Mutations in a nanobody against UPF0235 protein SAMN06264365_102498

The target was UPF0235 protein SAMN06264365_102498, from Actinomycetota.

Target sequence: MARREVPSGVSVPVRVRPGAGRTRVGGRYAGPRGPALIVAVGAPAVDGKATEAVRRALADALGVRPAEVALRIGATSRDKVFTVDAPAADLEPILARLLGA

Starting nanobody, numbered sequentially rather than by an antibody scheme: QVQLQESGGGLVQAGGSLRLSCAASGYTSSIYLTGWYRQAPGKEREFVAAISTDGTGYYADSVKGRFTISRDNAKNTVYLQMNSLKPEDTAVYYCAAIVRRGGRNVPYWGQGTQVTVSS

Co-folded model of the target and the binder:
């Protein structure tokens, strides 16, 4: 039985594809901070709308609440880093699956 | 709800092999991932391996090439074949099933099975 030691965020590099026909989380992009998870959203890449859509899509894909996902880097960039407030051990297999899609 | 029963743990010499089994019962159709975690005394739980419903396996770096995860869907059972065991593999091994519910991933845990690797 795992015990939650520290409520620290896990860093998840993301490559955003705005203006997509449907929301999709999966696949790997060779990004500036290493392998990034591809997140496609319908929202445009302006004024933070894509960021909010990506945050929600990422939360849904990882099975956490949106409040547990926060943007750390890349407010105006398609190359973003989010932190996810969940134990790294719980996220690792889910992230591995998503990156391998 | 999902119930998990682990088996196959024990004492083995370094270089040896063991196969762990995790049999799932209850409402198993919503399982998203099934996997193995381990916890040694005084250490935090760590991920070992997981398998998705399509049979794709995912492994921690420390076990790649030595451990193989597989599934038998007819028996609702996931296996962990552990080869080339080392003393540092000594731990309680827990099966976990991740169930997708209401947009959240909900873990169900087994009770654990002890693996002890002697030098």
């Amino acid at each position: 039985m795992a015990r939650r030691e520290v409520p620290s965020g896990v860093s998840v590099p993301v490559r955003v594809r705005p203006g997509a026909g449907r929301t999709r989380v999966g696949g790997r992009y060779a990004g500036p901070r290493g392998p990034a998870l591809i997140v496609a959203v319908g929202a445009p890449a302006v004024d933070g709308k894509a960021t909010e859509a990506v945050r929600r899509a990422l939360a849904d894909a990882l099975g956490v609440r949106p409040a547990e996902v926060a943007l750390r880097i890349g407010a105006t960039s398609r190359d973003k880093v989010f932190t996810v407030d969940a134990p790294a051990a719980d996220l690792e297999p889910i992230l591995a699956r998503l990156l391998g899609a | 709800q999902v119930q998990l029963q682990e088996s196959g743990g024990g004492l083995v010499q370094a270089g040896g092999s063991l196969r762990l089994s995790c049999a799932a019962s209850g409402y198993t159709s919503s399982i998203y991932l099934t996997g193995w975690y381990r916890q040694a005394p005084g250490k935090e739980r760590e991920f070992v391996a997981a398998i998705s419903t399509d049979g794709t396996g995912y492994y921690a770096d420390s076990v790649k090439g030595r451990f193989t995860i597989s599934r038998d869907n007819a028996k609702n059972t996931v296996y962990l074949q552990m080869n080339s065991l080392k003393p540092e593999d000594t731990a309680v091994y827990y099966c976990a099933a991740i169930v997708r519910r209401g947009g959240r991933n909900v873990p169900y845990w087994g009770q654990g099975t002890q693996v002890t690797v002697s030098s």

Every structure and outcome here reflects how a prediction model saw the interface, and none was measured in a lab.

The first mutant was Tyr58Trp, in the binder's CDR2, where the tyrosine lay against Ala96 and Arg97 on a target helix. Predicted binding was essentially unchanged, so the starting design remained the parent sequence, the best so far and the basis for the next mutant. Tryptophan covered the same two residues, suggesting that either aromatic ring could serve.

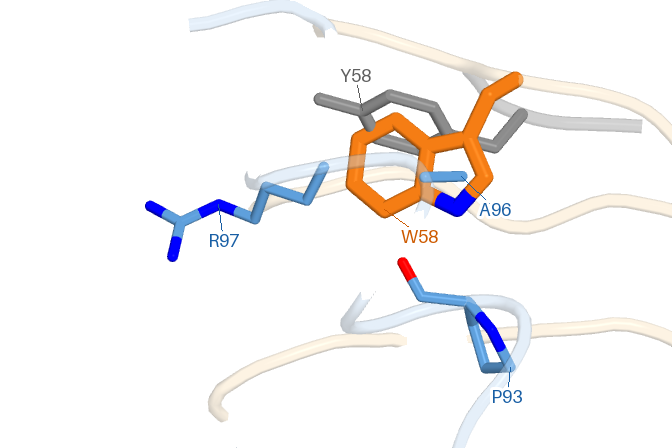
Tyr58Trp is shown with the old side chain in gray, the new one in orange, and target Pro93, Ala96 and Arg97 in blue. Dashes in these pictures mark polar contacts in a single prediction; some don't hold up in repeat predictions, and the text doesn't count them.

Next came Ser52Ala, also in CDR2, at a serine that rested against target Arg97. This mutant came out ahead in the prediction and became the parent sequence. Alanine only grazed Arg97, so the contacts did not explain the gain. Perhaps the site suited a small side chain with no hydroxyl needing a partner.

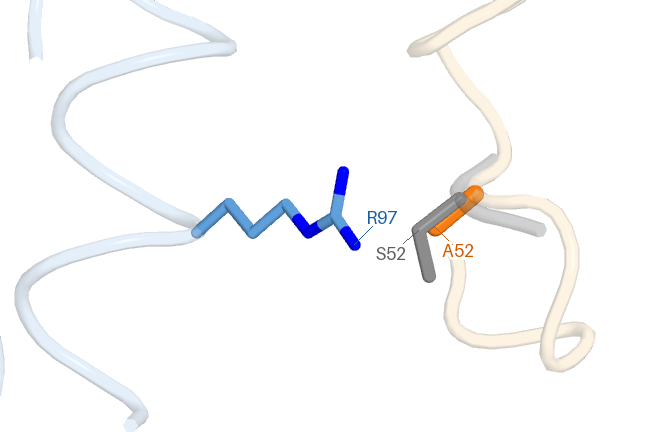
Ser52Ala is shown beside target Arg97.

In CDR3, Arg104Glu reversed the charge of an arginine that touched target Val64 and Arg65, close to the latter's positive charge. The mutation was predicted to weaken binding greatly. The model could no longer place the binder reliably, leaving no contacts to interpret. Opposite charges attract, but evidently that one pairing did not capture the arginine's role.

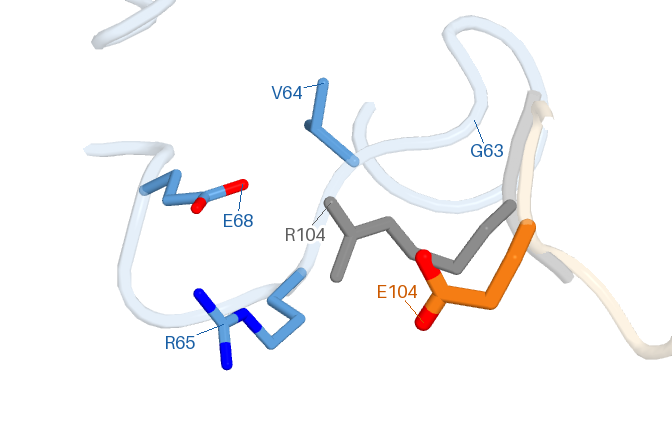
Arg104Glu is overlaid on the parent's pose, with target Gly63, Val64, Arg65 and Glu68.

Thr53Ser removed a methyl group from a CDR2 residue with no consistent target contact. The prediction put it level with the parent sequence, and it was not kept. Serine brushed target Arg97, and binder Ala52 settled against that arginine, but neither contact appeared to matter much.

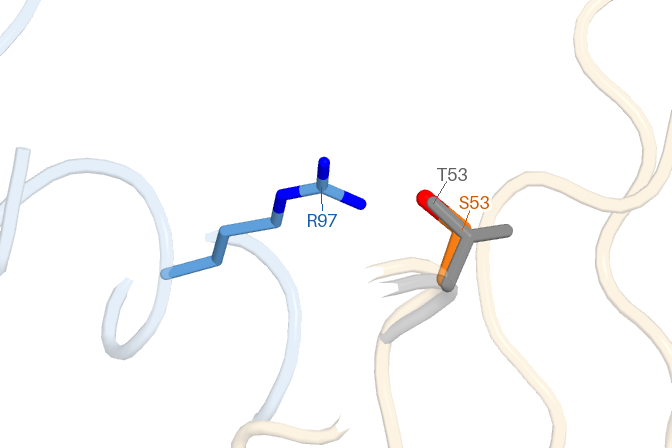
Thr53Ser is shown with target Arg97.

In CDR1, Leu33Gly took away a side chain that sat against target Pro93 and Ile94. It came out far behind in the prediction. No dependable binding arrangement emerged. Glycine probably gave up useful hydrophobic contact with the helix, and may also have loosened the loop.

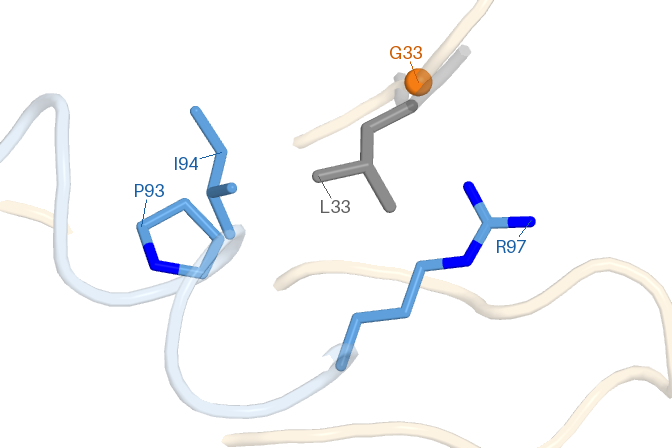
Leu33Gly is overlaid on the parent's pose, with target Pro93, Ile94 and Arg97.

Arg100Asn replaced a CDR3 arginine that formed a salt bridge with target Asp60 and hydrogen bonds to the backbone of Asp60 and Ala61. A large weakening of binding was predicted, and the binder's placement became uncertain. Asparagine can donate hydrogen bonds, but it likely lacked the reach and positive charge that this site called for.

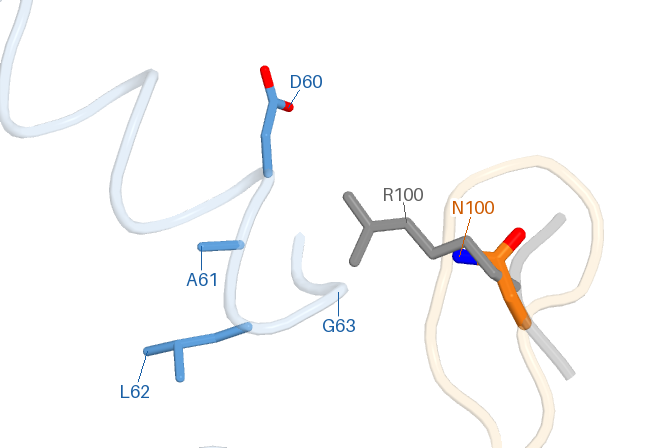
Arg100Asn is shown with target Asp60, Ala61, Leu62 and Gly63.

Arg104Trp returned to the binder arginine lying along target Val64 and Arg65. This mutant came out behind in the prediction. Tryptophan touched Arg65 but not Val64, while binder Ala52 gained contact with target Arg97. Removing the like-charge pairing had again failed to help, so arginine's long, flexible shape may have outweighed any repulsion.

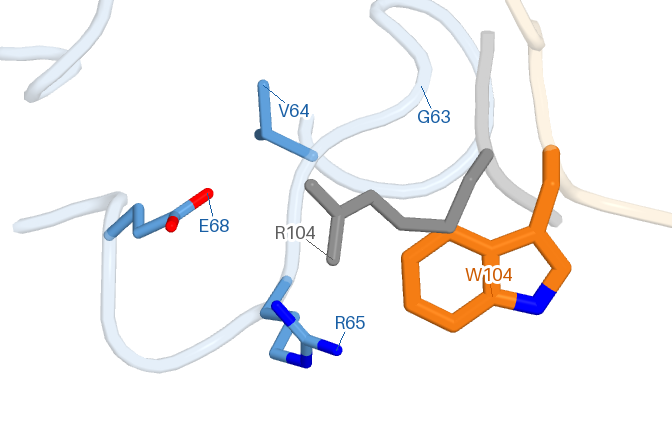
Arg104Trp is shown with target Gly63, Val64, Arg65 and Glu68.

Ala52Glu put an acid where the binder's alanine only skimmed target Arg97. It was predicted to weaken binding, even though the glutamate lay against Arg97 and formed a salt bridge with it. The cost of fitting a larger, charged group and stripping away its water may have exceeded the reward. Alanine stayed.

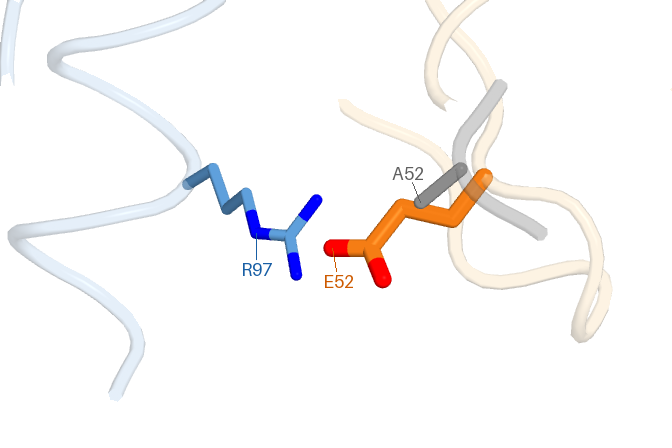
Ala52Glu is shown next to target Arg97.

Pro107His changed a CDR3 proline that had no lasting contact with the target. The mutation was predicted to strengthen binding and joined Ser52Ala in the parent sequence. Histidine reached target Asp90, although binder Tyr37 lost its hydrogen bond to the backbone of target Ala89. A polar ring beside the acid plausibly helped, as might freeing the backbone from proline's constraint.

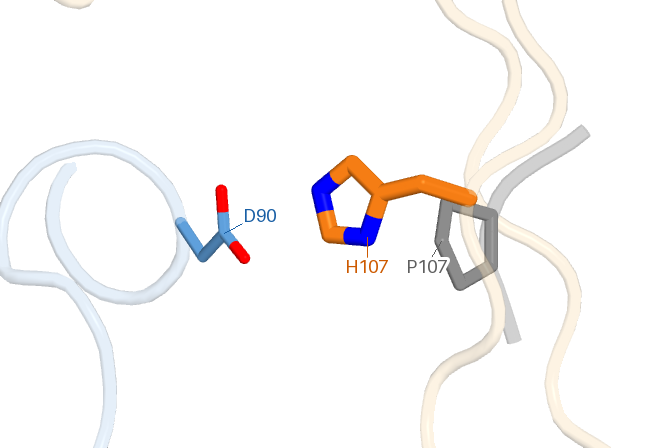
Pro107His is shown with target Asp90.

Back in CDR1, Tyr32Asp replaced a ring that leaned on target Arg97. The mutant came out ahead in the prediction and was carried forward. Aspartate formed a salt bridge with Arg97, and binder Leu33 shifted from target Pro93 to Arg97. A negative partner for this arginine seemed to fit at position 32 as it had not at position 52.

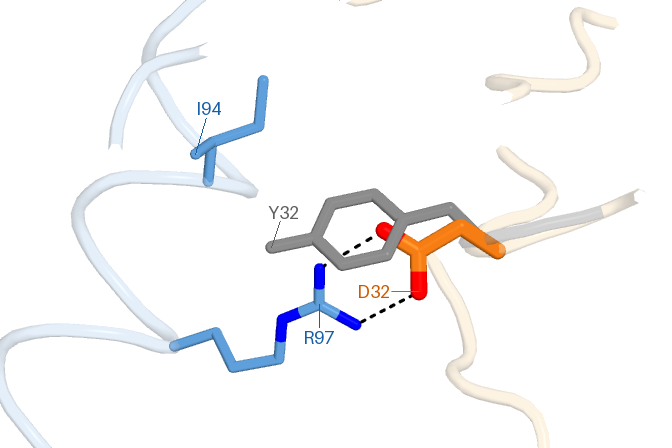
Tyr32Asp is shown with target Ile94 and Arg97.

Tyr58Trp was then tried in this updated parent sequence, where the tyrosine still met target Ala96 and Arg97. Once again, predicted binding hardly moved. Tryptophan made the same contacts, its larger ring apparently adding nothing, and tyrosine was retained.

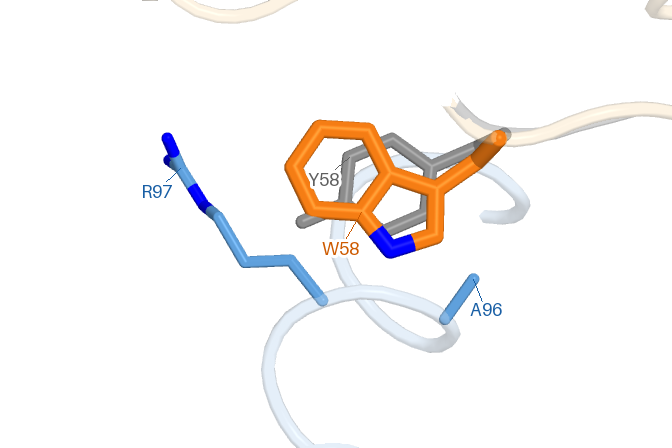
Tyr58Trp is shown beside target Ala96 and Arg97.

Ala50Val enlarged a CDR2 residue that sat against target Pro93. The prediction placed it far behind. Valine kept that contact, but its neighbors rearranged: binder Tyr37 and Ile98 reached Pro93, Tyr37 regained its hydrogen bond to target Ala89, and binder Phe47 lost contact with Ala89. Despite the added contacts, the branched side chain may have disturbed a close fit.

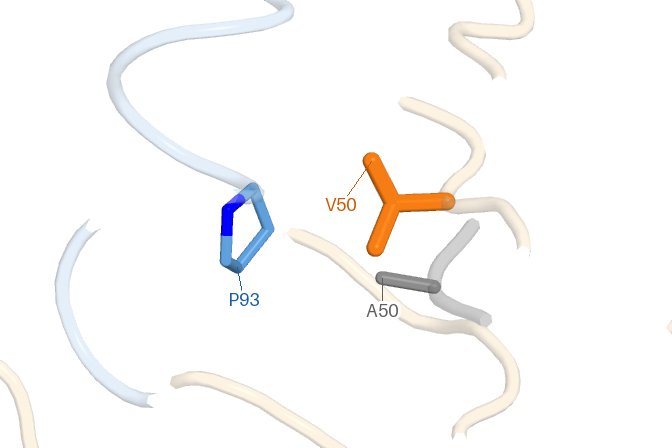
Ala50Val is shown with target Pro93.

Gly103Ala added a methyl group to a CDR3 glycine in faint contact with target Asp60, Gly63 and Val64. It made no real difference to predicted binding and was set aside. Alanine lightly touched Gly63 and Val64, and binder Asn105 lost contact with target Ile94. This position appeared peripheral enough to tolerate a small addition.

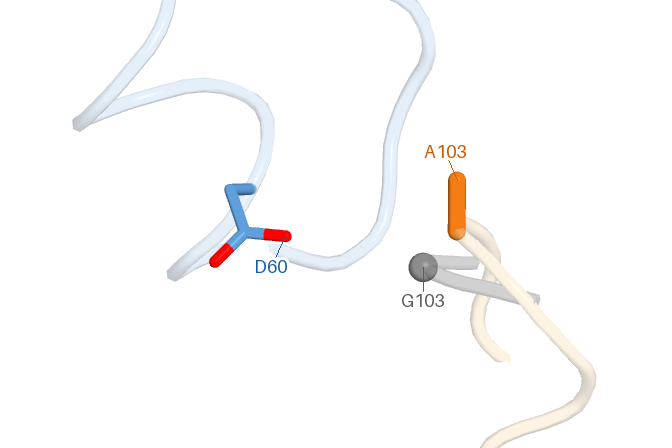
Gly103Ala is shown with target Asp60.

Ala50Leu put a longer side chain in place of the binder alanine against target Pro93. Binding was predicted to weaken, though less severely than with valine. Leucine still met Pro93, while binder Asn105 came away from target Ile94. The site seemed to have little spare room, and valine's branching close to the backbone may have been harder to accommodate than leucine's length.

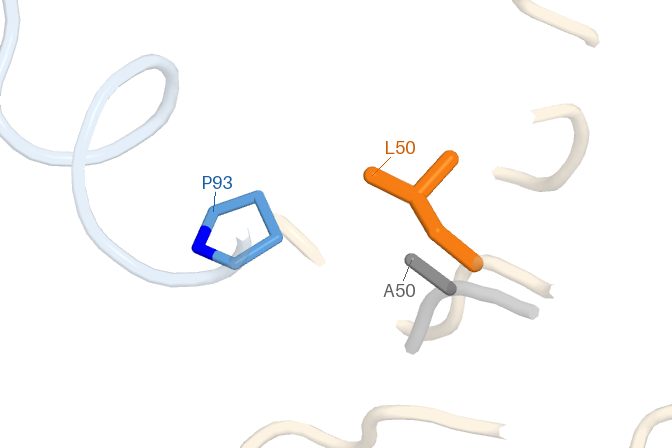
Ala50Leu is shown beside target Pro93.

Leu33Gln exchanged the CDR1 leucine, now resting on target Arg97, for a polar residue of similar size. It fell far behind in the prediction. Glutamine contacted target Pro93 instead, binder Arg104 picked up target Val64, and binder Phe47 lost target Ala89. Together with the glycine result, this suggested that position 33 needed hydrophobic character as well as bulk.

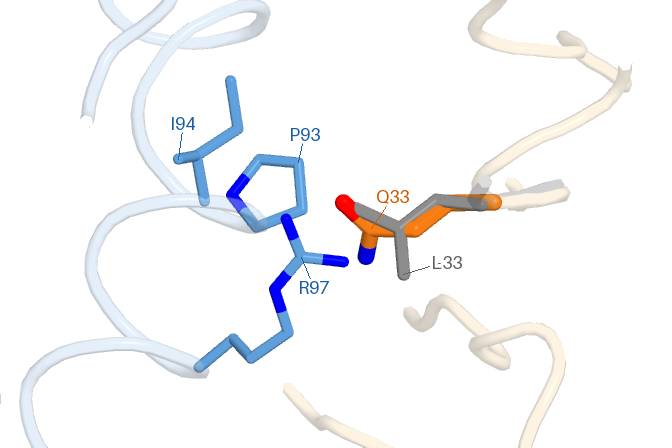
Leu33Gln is shown with target Pro93, Ile94 and Arg97.

Asp32Trp placed a large ring where the binder's aspartate paired with target Arg97. It was predicted to weaken binding sharply. Tryptophan lay against target Ile94 and Arg97 and made a backbone hydrogen bond to Arg97, but the salt bridge was gone. Binder Arg100 also lost its salt bridge to target Asp60, and binder Phe47 its contact with target Ala89. Extra packing apparently could not repay those losses.

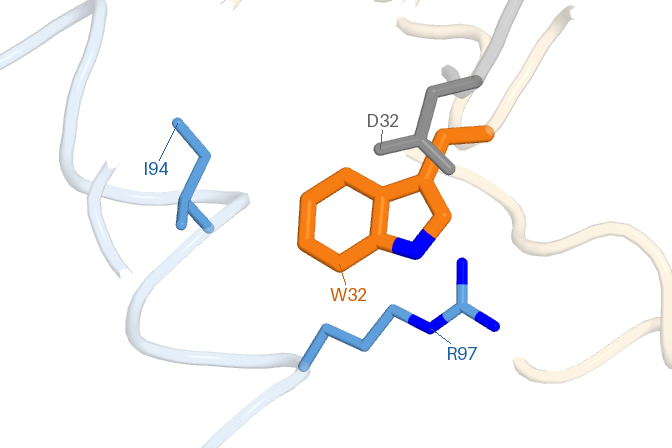
Asp32Trp is shown with target Ile94 and Arg97.

Leu33Trp substituted a bulky aromatic for the binder leucine against target Arg97. This mutant came out far behind in the prediction. Tryptophan spanned target Pro93 and Arg97, but binder Asp32 lost its salt bridge and binder Asn105 its contact with target Ile94. Hydrophobicity alone seemed insufficient, probably because the ring crowded its neighbors.

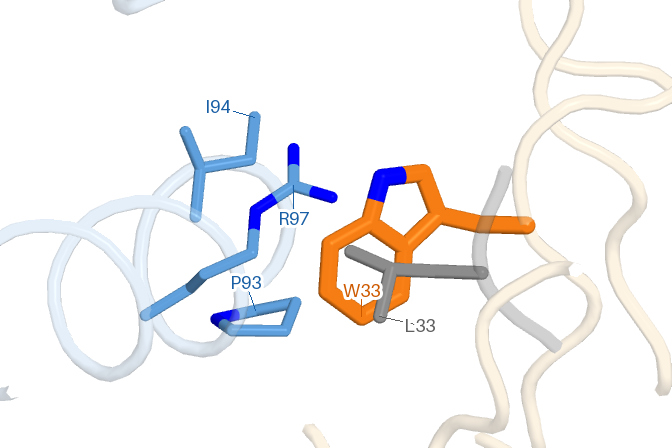
Leu33Trp is shown with target Pro93, Ile94 and Arg97.

The best design overall was therefore Tyr32Asp+Ser52Ala+Pro107His. It came out far ahead of the starting nanobody in the prediction, with a confidently modelled interface.

Final sequence: QVQLQESGGGLVQAGGSLRLSCAASGYTSSIDLTGWYRQAPGKEREFVAAIATDGTGYYADSVKGRFTISRDNAKNTVYLQMNSLKPEDTAVYYCAAIVRRGGRNVHYWGQGTQVTVSS

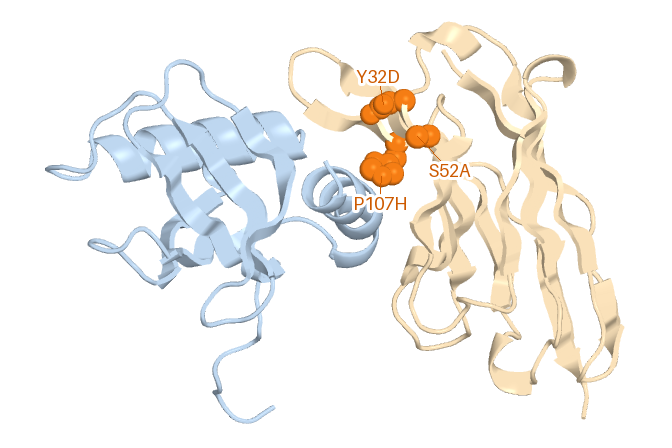
The final complex is shown with the target in pale blue, the binder in pale orange, and the side chains from Tyr32Asp+Ser52Ala+Pro107His as orange spheres.

So what did this target want from a binder? Along its helical stretch from Ala89 to Arg97, the predictions favored an acid at binder position 32 to pair with Arg97, a medium-sized hydrophobic leucine at 33, small alanines at 50 and 52, and a histidine at 107 against target Asp90. Either tyrosine or tryptophan served at 58. The binder's framework aromatics Tyr37 and Phe47 also lined this surface, though neither was varied.

At the target's other patch, from Asp60 to Arg65, the predictions favored arginine at binder position 100 to engage Asp60, and arginine at 104 despite the nearby positive charge. Binder Asn105, also never varied, hydrogen-bonded to the backbone of target Leu62 and Gly63.

The predictions argued against extra bulk at binder position 50, tryptophan at 32, a tiny, polar or oversized residue at 33, and giving up either of those arginines. They also disfavored glutamate at 52 and 104: an acid near a target arginine helped only at position 32, where it presumably fitted its surroundings as well as matching the charge.